Side-chain swaps in a minibinder against a DUF952 protein

The target is a DUF952 domain-containing protein from sordariomyceta, possibly one domain of the full protein: MTSSHPPMPPYIYKILPSAPESPMPAALAASDLDRADGFIHTSTASVIPTTSRLFFSAAPALWILKLSTTALARDGARCLWEGPQGCVHVYAADAGLVSLGAANVVDVMRFVRREEEPWEEVFGKEDARAWLVDA

The starting design is a minibinder of 71 residues: MRERLREALERQNPAFVEEITDADFRSMEAIVREAEDDEEAIANLGYKHRLLEPGAPPFDPEDVLAYVRGR

Here is the predicted structure of the unmutated complex.
Amino acid sequence: MTSSHPPMPPYIYKILPSAPESPMPAALAASDLDRADGFIHTSTASVIPTTSRLFFSAAPALWILKLSTTALARDGARCLWEGPQGCVHVYAADAGLVSLGAANVVDVMRFVRREEEPWEEVFGKEDARAWLVDA
Amino acid sequence: MRERLREALERQNPAFVEEITDADFRSMEAIVREAEDDEEAIANLGYKHRLLEPGAPPFDPEDVLAYVRGR
């Protein structure tokens, strides 16, 4: 039996509805959802537009963290394909929760939409598509 | 389906519908409409609910979906 999952991309993304600390600290505060579940919820580049539309529909702005899967793996984190297509769950090597921060966040970009502008239009623009690297 | 979704949520927790935005309600409707099967709809409704601000009134995604489907 071989895995039916694609290889893990070099970058995965975390959507935040509020600005992260700047400059990027060693450890960001974990979201309530991630703490409750015991893993970090992340997305591949390809599903960021749909994920934002369905799950962050009320947010007028989003901050997206670009995470290096190589950096996460160096710290022993395990990135697993779990849940809907394009969802990646990131587990710590031991008990607890992975710390996202300066060691694994390689970039942050803010996206702002007009009222009634669908997130998919925002992420369809050239600069967004170029920033959301799939490979 | 919008009216049935609103009814389903109100039956479980009337405060829920009063506290969420129209955008969040429309996204829940889209989750149900766009799901490939009931398992996906249930999972995504649950995920949407858990992403709402702390203190949002609870609902059971499986029971909500059953009501929307007329079951």

The site on the target has a hydrophobic middle made of Leu33, Leu54 and Phe55, all in helices. Around it lie the charged Asp32, Asp37 and Arg53, the strand residues His41 and His89, and loops carrying Ser57, Gly83 and Pro84. All structures here are predicted, and each effect on binding is a computed judgement of the modelled interface, with nothing measured.

The starting binder meets this site with two helices. On helix 3, Asp24 and Ser27 hydrogen-bond to target Ser57, Ile31 rests on Leu54 and Phe55, and Glu34 pairs with Arg53. On helix 4, Asn44, Tyr47, Lys48 and Leu51 gather around target Phe55, while Arg50 pairs with Asp37. Each trial is built on and compared with the template, meaning the best design so far.

Trial 1 puts methionine in place of binder Leu51, and the predicted effect is neutral. Leucine lies against target Leu33 and Phe55, whereas methionine keeps Phe55 and exchanges Leu33 for Phe56. One hydrophobic contact seems to make up for the other, and the template keeps its leucine.

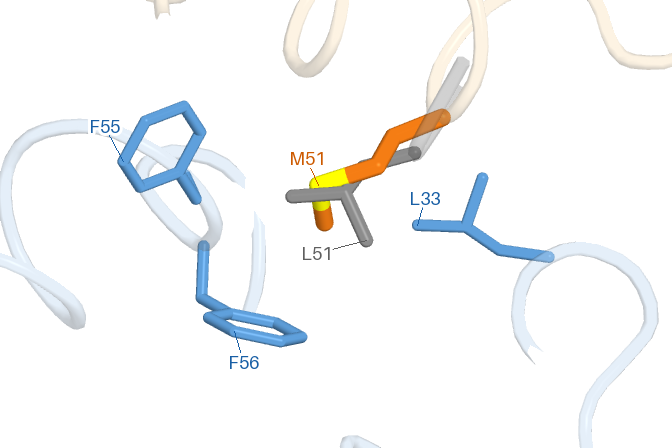
Methionine in place of Leu51 near target Leu33, Phe55 and Phe56, with the old side chain gray, the new one orange and target residues blue. Dashes in these pictures mark polar contacts in a single prediction; the text counts only contacts that most of the models share.

Trial 2 has proline in place of Ser27 and tryptophan in place of Leu51, with a strongly negative predicted effect. In the template, the serine touches target Leu54 and bonds to Ser57, and the leucine covers Leu33 and Phe55. The variant cannot be placed on the target with confidence. Proline may disturb helix 3 and tryptophan may be too bulky, but their shares cannot be separated.

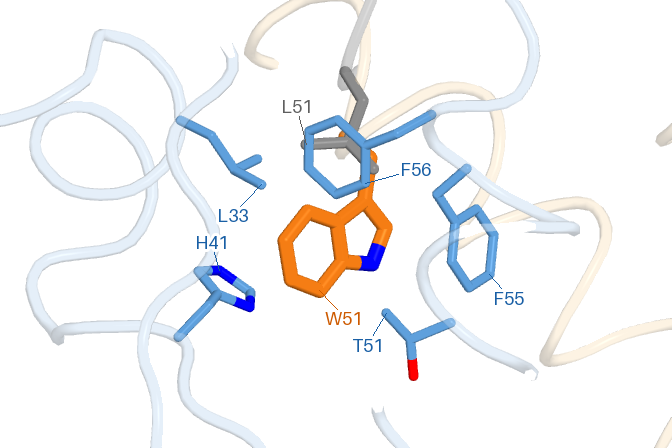
Tryptophan in place of Leu51, with target Leu33, His41, Thr51, Phe55 and Phe56.

Trial 3 combines lysine in place of Ser27 with tryptophan in place of Tyr47. The predicted effect is again strongly negative. The swaps remove the hydroxyl that bonds to target Ser57 and enlarge a ring already lying against Leu33, His41 and Phe55. No reliable binding arrangement emerges, and either change could be responsible.

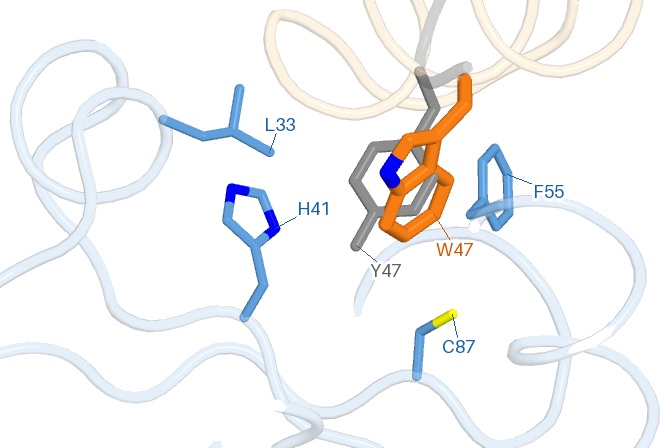
Tryptophan in place of Tyr47, with target Leu33, His41, Phe55 and Cys87.

In trial 4, histidine in place of Arg50 has a large negative predicted effect. The arginine leans on target Leu33 and forms a salt bridge with Asp37, while the variant's position on the target is uncertain. Histidine is shorter and mostly uncharged at neutral pH, so it probably cannot sustain that pairing.

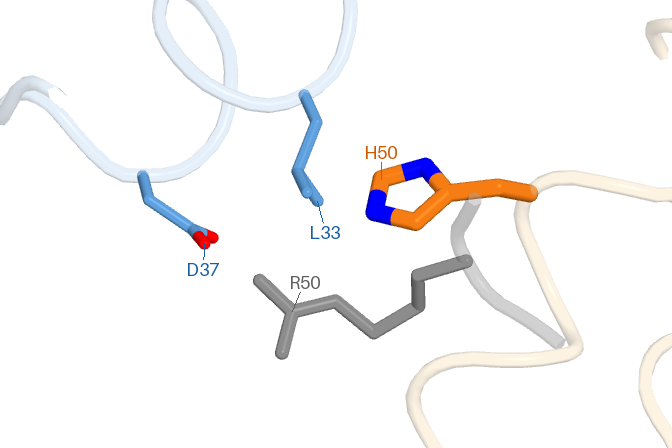
Histidine in place of Arg50, laid onto the template's pose beside target Leu33 and Asp37.

Trial 5 puts leucine in place of Tyr47, and the predicted effect is positive. Leucine retains the tyrosine's contacts with target Leu33 and Phe55 and gives up the one with His41. A compact, wholly nonpolar side chain may fit this patch more comfortably than a long ring with a polar tip. Leu47 becomes part of the template.

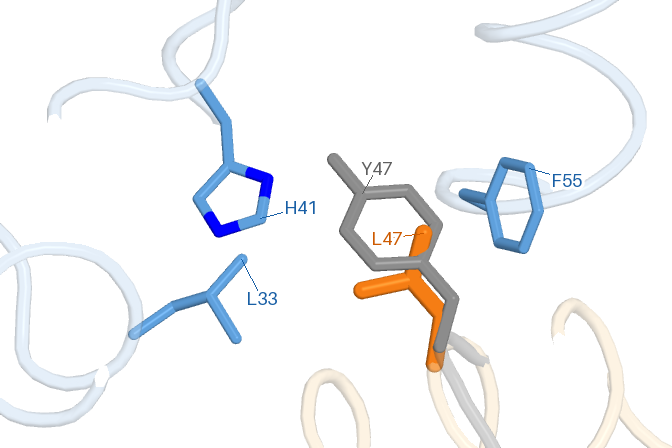
Leucine in place of Tyr47, with target Leu33, His41 and Phe55.

For trial 6, phenylalanine in place of Lys48, the predicted effect is strongly negative. The lysine lies along target Phe55 and donates hydrogen bonds to Ser57 and the backbone of Leu54. A phenyl ring can make neither bond, which may be why this variant has no dependable placement. The template keeps its lysine.

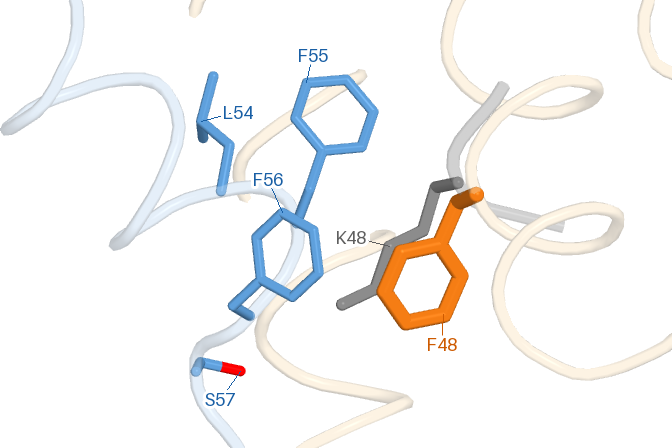
Phenylalanine in place of Lys48, with target Leu54, Phe55, Phe56 and Ser57.

Trial 7 has tyrosine in place of Ala43 together with phenylalanine in place of Lys48, and the predicted effect is positive. The alanine, on helix 4, has no lasting contact with the target, but the tyrosine reaches loop residues Gly83 and Pro84 and hydrogen-bonds to His89. Phe48 rests on target Phe55 without the lysine's hydrogen bonds. Elsewhere, binder Leu51 picks up target Phe56, binder Ala23 and Asp24 lose their bonds to Ser57, and binder Ser27 stops packing against Leu54.

Since Phe48 alone is unfavorable on the same template, Tyr43 accounts for the turnaround, probably by supplying a new anchor. Whether Phe48 helps once that anchor is present is untested. Both swaps enter the template.

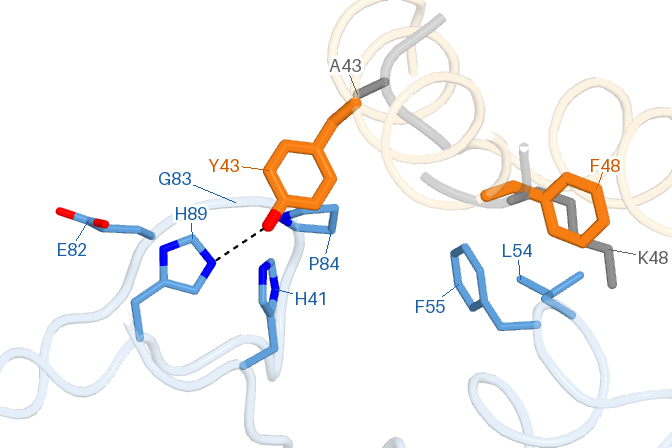
Tyrosine in place of Ala43 and phenylalanine in place of Lys48, with target residues including Phe55, Gly83, Pro84 and His89.

Trial 8 puts tyrosine back in place of Leu47, with a negative predicted effect. The ring adds target His41 to the existing Leu33 and Phe55 contacts, and binder Arg50 gains a contact with Leu33. More contacts do not mean a better fit here, in agreement with trial 5.

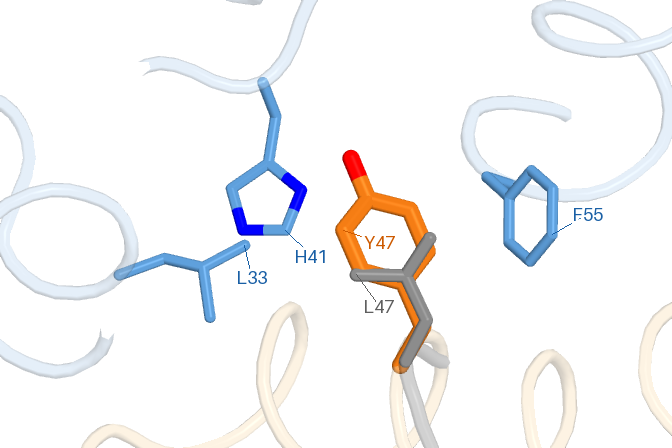
Tyrosine in place of Leu47, with target Leu33, His41 and Phe55.

With valine in place of Leu51 in trial 9, the predicted effect is strongly negative. Leucine spans target Leu33, Phe55 and Phe56, but valine touches only Phe56. Binder Tyr43 also loses Gly83, although Arg50 gains Leu33. Valine appears too short to reach the hydrophobic middle, and its branching next to the backbone is less suited to a helix.

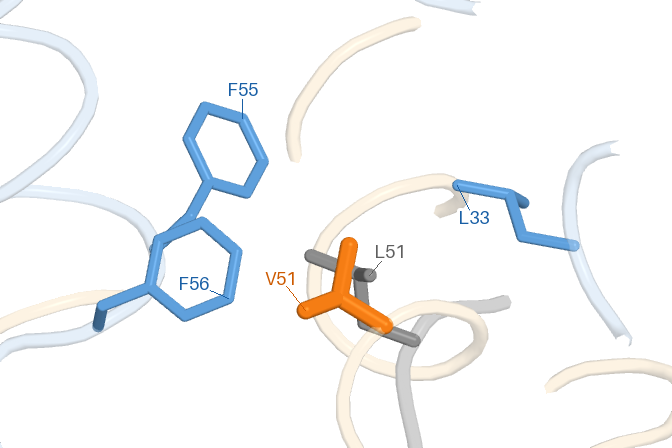
Valine in place of Leu51, with target Leu33, Phe55 and Phe56.

Trial 10 puts tryptophan in place of Leu47. The predicted effect is negative by a wide margin. Leucine fits against target Leu33 and Phe55, whereas the tryptophan variant yields no trustworthy complex. Taken with the tyrosine results, this suggests limited room for a large ring.

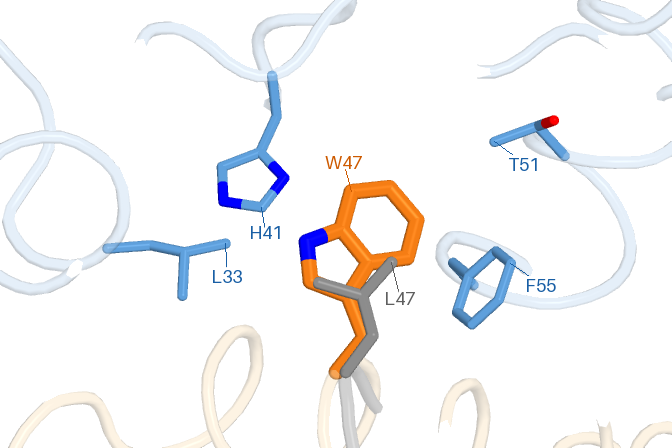
Tryptophan in place of Leu47, with target Leu33, His41, Thr51 and Phe55.

Glycine in place of Glu34, in trial 11, has a strongly negative predicted effect. The salt bridge from helix 3 to target Arg53 disappears with nothing to replace it, and binder Leu51 loses touch with Phe56. The missing charge pair is a likely cause, though glycine may also loosen the helix.

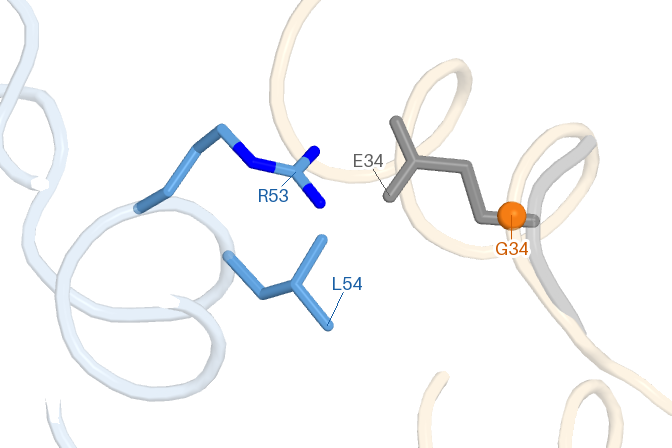
Glycine in place of Glu34, with target Arg53 and Leu54.

Trial 12 has glutamate in place of Arg50, and its predicted effect is strongly negative. The swap sets a negative charge where arginine pairs with target Asp37, and the binding arrangement becomes uncertain. Repulsion is plausible, and both this and the histidine swap point to a need for a long, positive side chain.

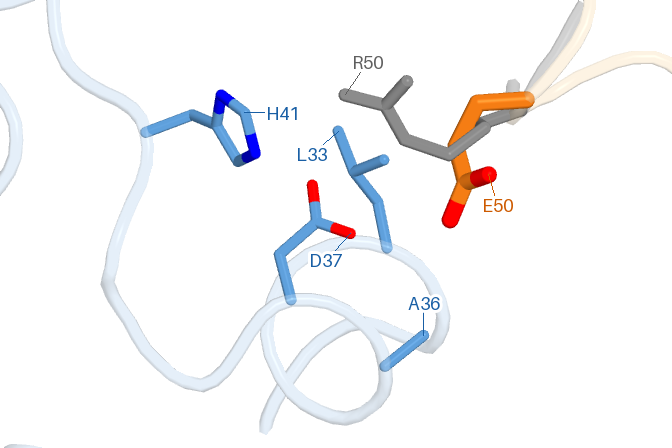
Glutamate in place of Arg50, laid onto the template's pose near target Leu33, Ala36, Asp37 and His41.

In trial 13, tyrosine in place of Asn44 brings a large negative predicted effect. The small asparagine sits directly against target Phe55. Tyrosine may crowd this close approach of helix 4, but the variant's modelled position is too unsure to show it.

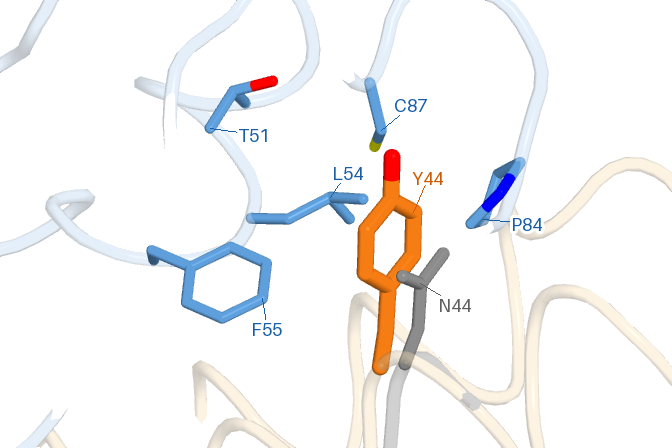
Tyrosine in place of Asn44, with target Thr51, Leu54, Phe55, Pro84 and Cys87.

Trial 14 combines serine in place of Ile31 with aspartate in place of Tyr43, for a strongly negative predicted effect. In the template, the isoleucine covers target Leu54 and Phe55, and the tyrosine holds Gly83, Pro84 and His89. The variant finds no convincing seat on the target. Short polar residues probably serve both patches poorly, though neither swap is tested alone.

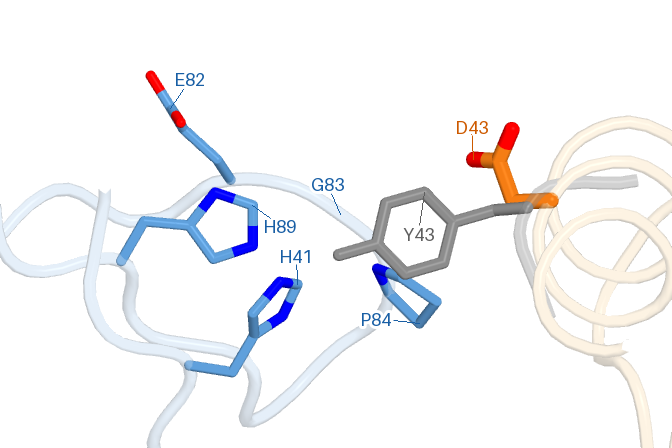
Aspartate in place of Tyr43, laid onto the template's pose near target His41, Glu82, Gly83, Pro84 and His89.

Trial 15 puts valine in place of Leu47, and the predicted effect is negative. Valine keeps target Phe55 but loses Leu33, which binder Arg50 now touches. Position 47 thus seems to have a preferred size, with valine too short and the aromatic residues tried too large.

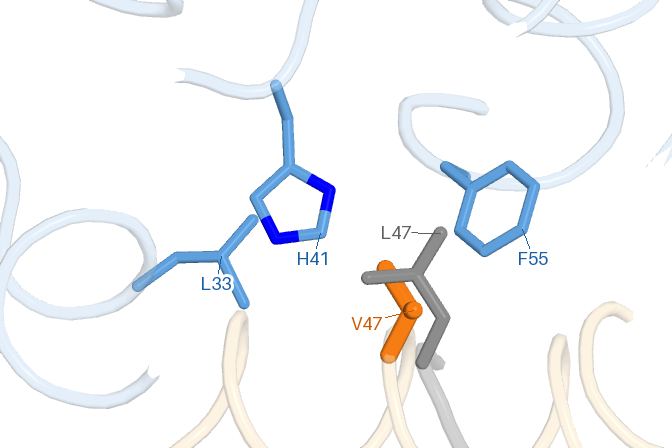
Valine in place of Leu47, with target Leu33, His41 and Phe55.

In trial 16, phenylalanine in place of His49 has a strongly positive predicted effect. Neither residue at this helix 4 position makes a persistent contact with the target. Elsewhere, binder Pro54 in the following loop settles onto target Asp32 and Leu33, Arg50 adds packing to its salt bridge with Asp37, and Leu51 lets go of Phe56. The phenylalanine may act within the binder to reposition the helix end and loop, but the contacts do not establish how. Phe49 joins the template.

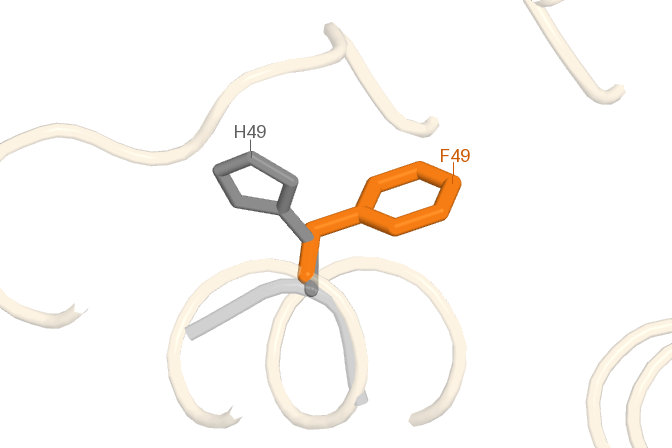
Phenylalanine in place of His49, with no target residue near enough to be drawn.

Trial 17 puts tyrosine in place of Leu47 on this template, and the predicted effect is negative. As before, the ring touches target His41 as well as Leu33 and Phe55. The preference for leucine holds across three backgrounds, so it probably reflects the local fit.

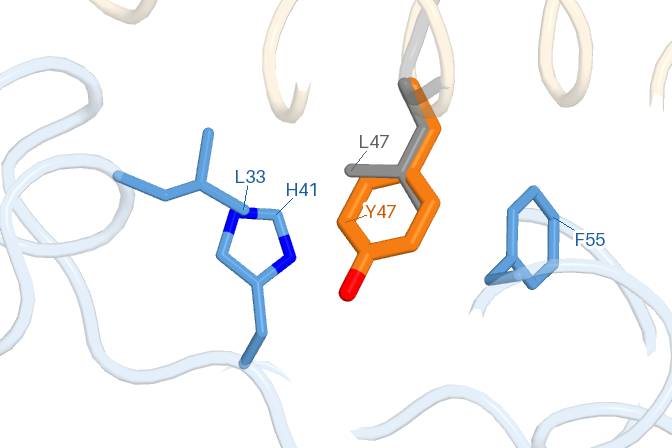
Tyrosine in place of Leu47, beside target Leu33, His41 and Phe55.

Trial 18 has asparagine in place of Ala30 and phenylalanine in place of Leu51. The predicted effect is strongly negative. Position 30, on helix 3, only grazes target Arg53 and Leu54 with either residue. Phe51 keeps target Leu33 but exchanges Phe55 for Phe56. Losing Phe55 is a plausible cause, since valine also loses it and the tolerated methionine does not, but a cost from Asn30 cannot be excluded.

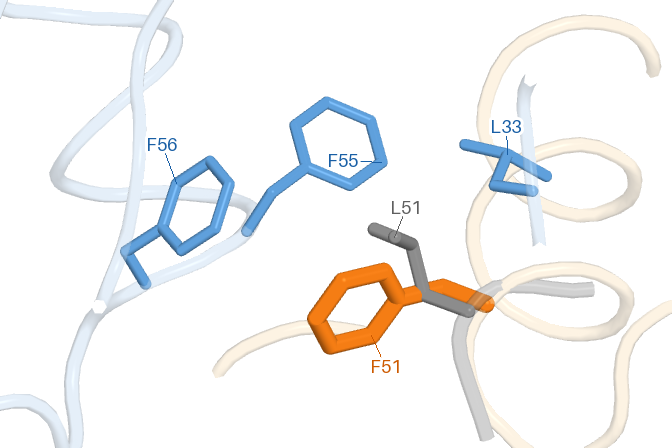
Phenylalanine in place of Leu51, with target Leu33, Phe55 and Phe56.

The best design overall is the template from trial 16, which carries Tyr43, Leu47, Phe48 and Phe49. Its interface is modelled with confidence, and its predicted binding is far better than that of the starting design. Its sequence is: MRERLREALERQNPAFVEEITDADFRSMEAIVREAEDDEEAIYNLGLFFRLLEPGAPPFDPEDVLAYVRGR

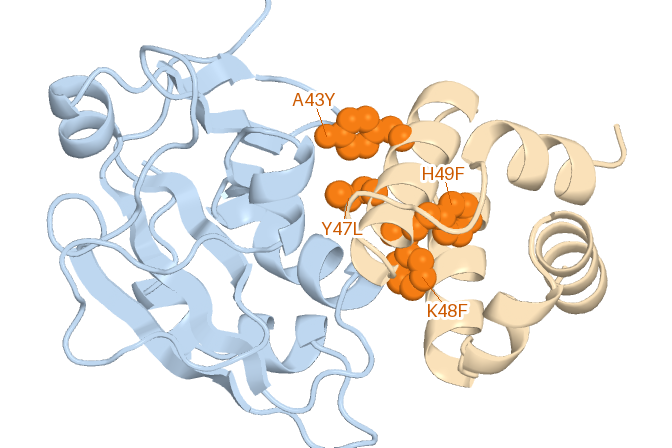
The final complex, with the target pale blue, the binder pale orange and the side chains that differ from the start as orange spheres.

The predictions favor a binder that covers target Leu33, Leu54 and Phe55 with closely fitted, mostly nonpolar side chains. In this scaffold, that means isoleucine at 31, a small residue such as asparagine at 44, leucine at 47, and leucine or perhaps methionine at 51. Around this middle they favor Glu34 opposite target Arg53, Arg50 opposite target Asp37, and Tyr43 reaching target Gly83, Pro84 and His89. Binder Ser27 stays as a hydrogen-bond partner for target Ser57 and the Leu54 backbone. Phenylalanine at 48 is supported only alongside Tyr43, while phenylalanine at 49 helps without a steady target contact of its own.

The predictions disfavor large rings at binder positions 44 and 47, and probably at 51, as well as shortening either leucine to valine or giving up either salt bridge. They also caution against removing the hydrogen bonds of Lys48 without an added anchor such as Tyr43.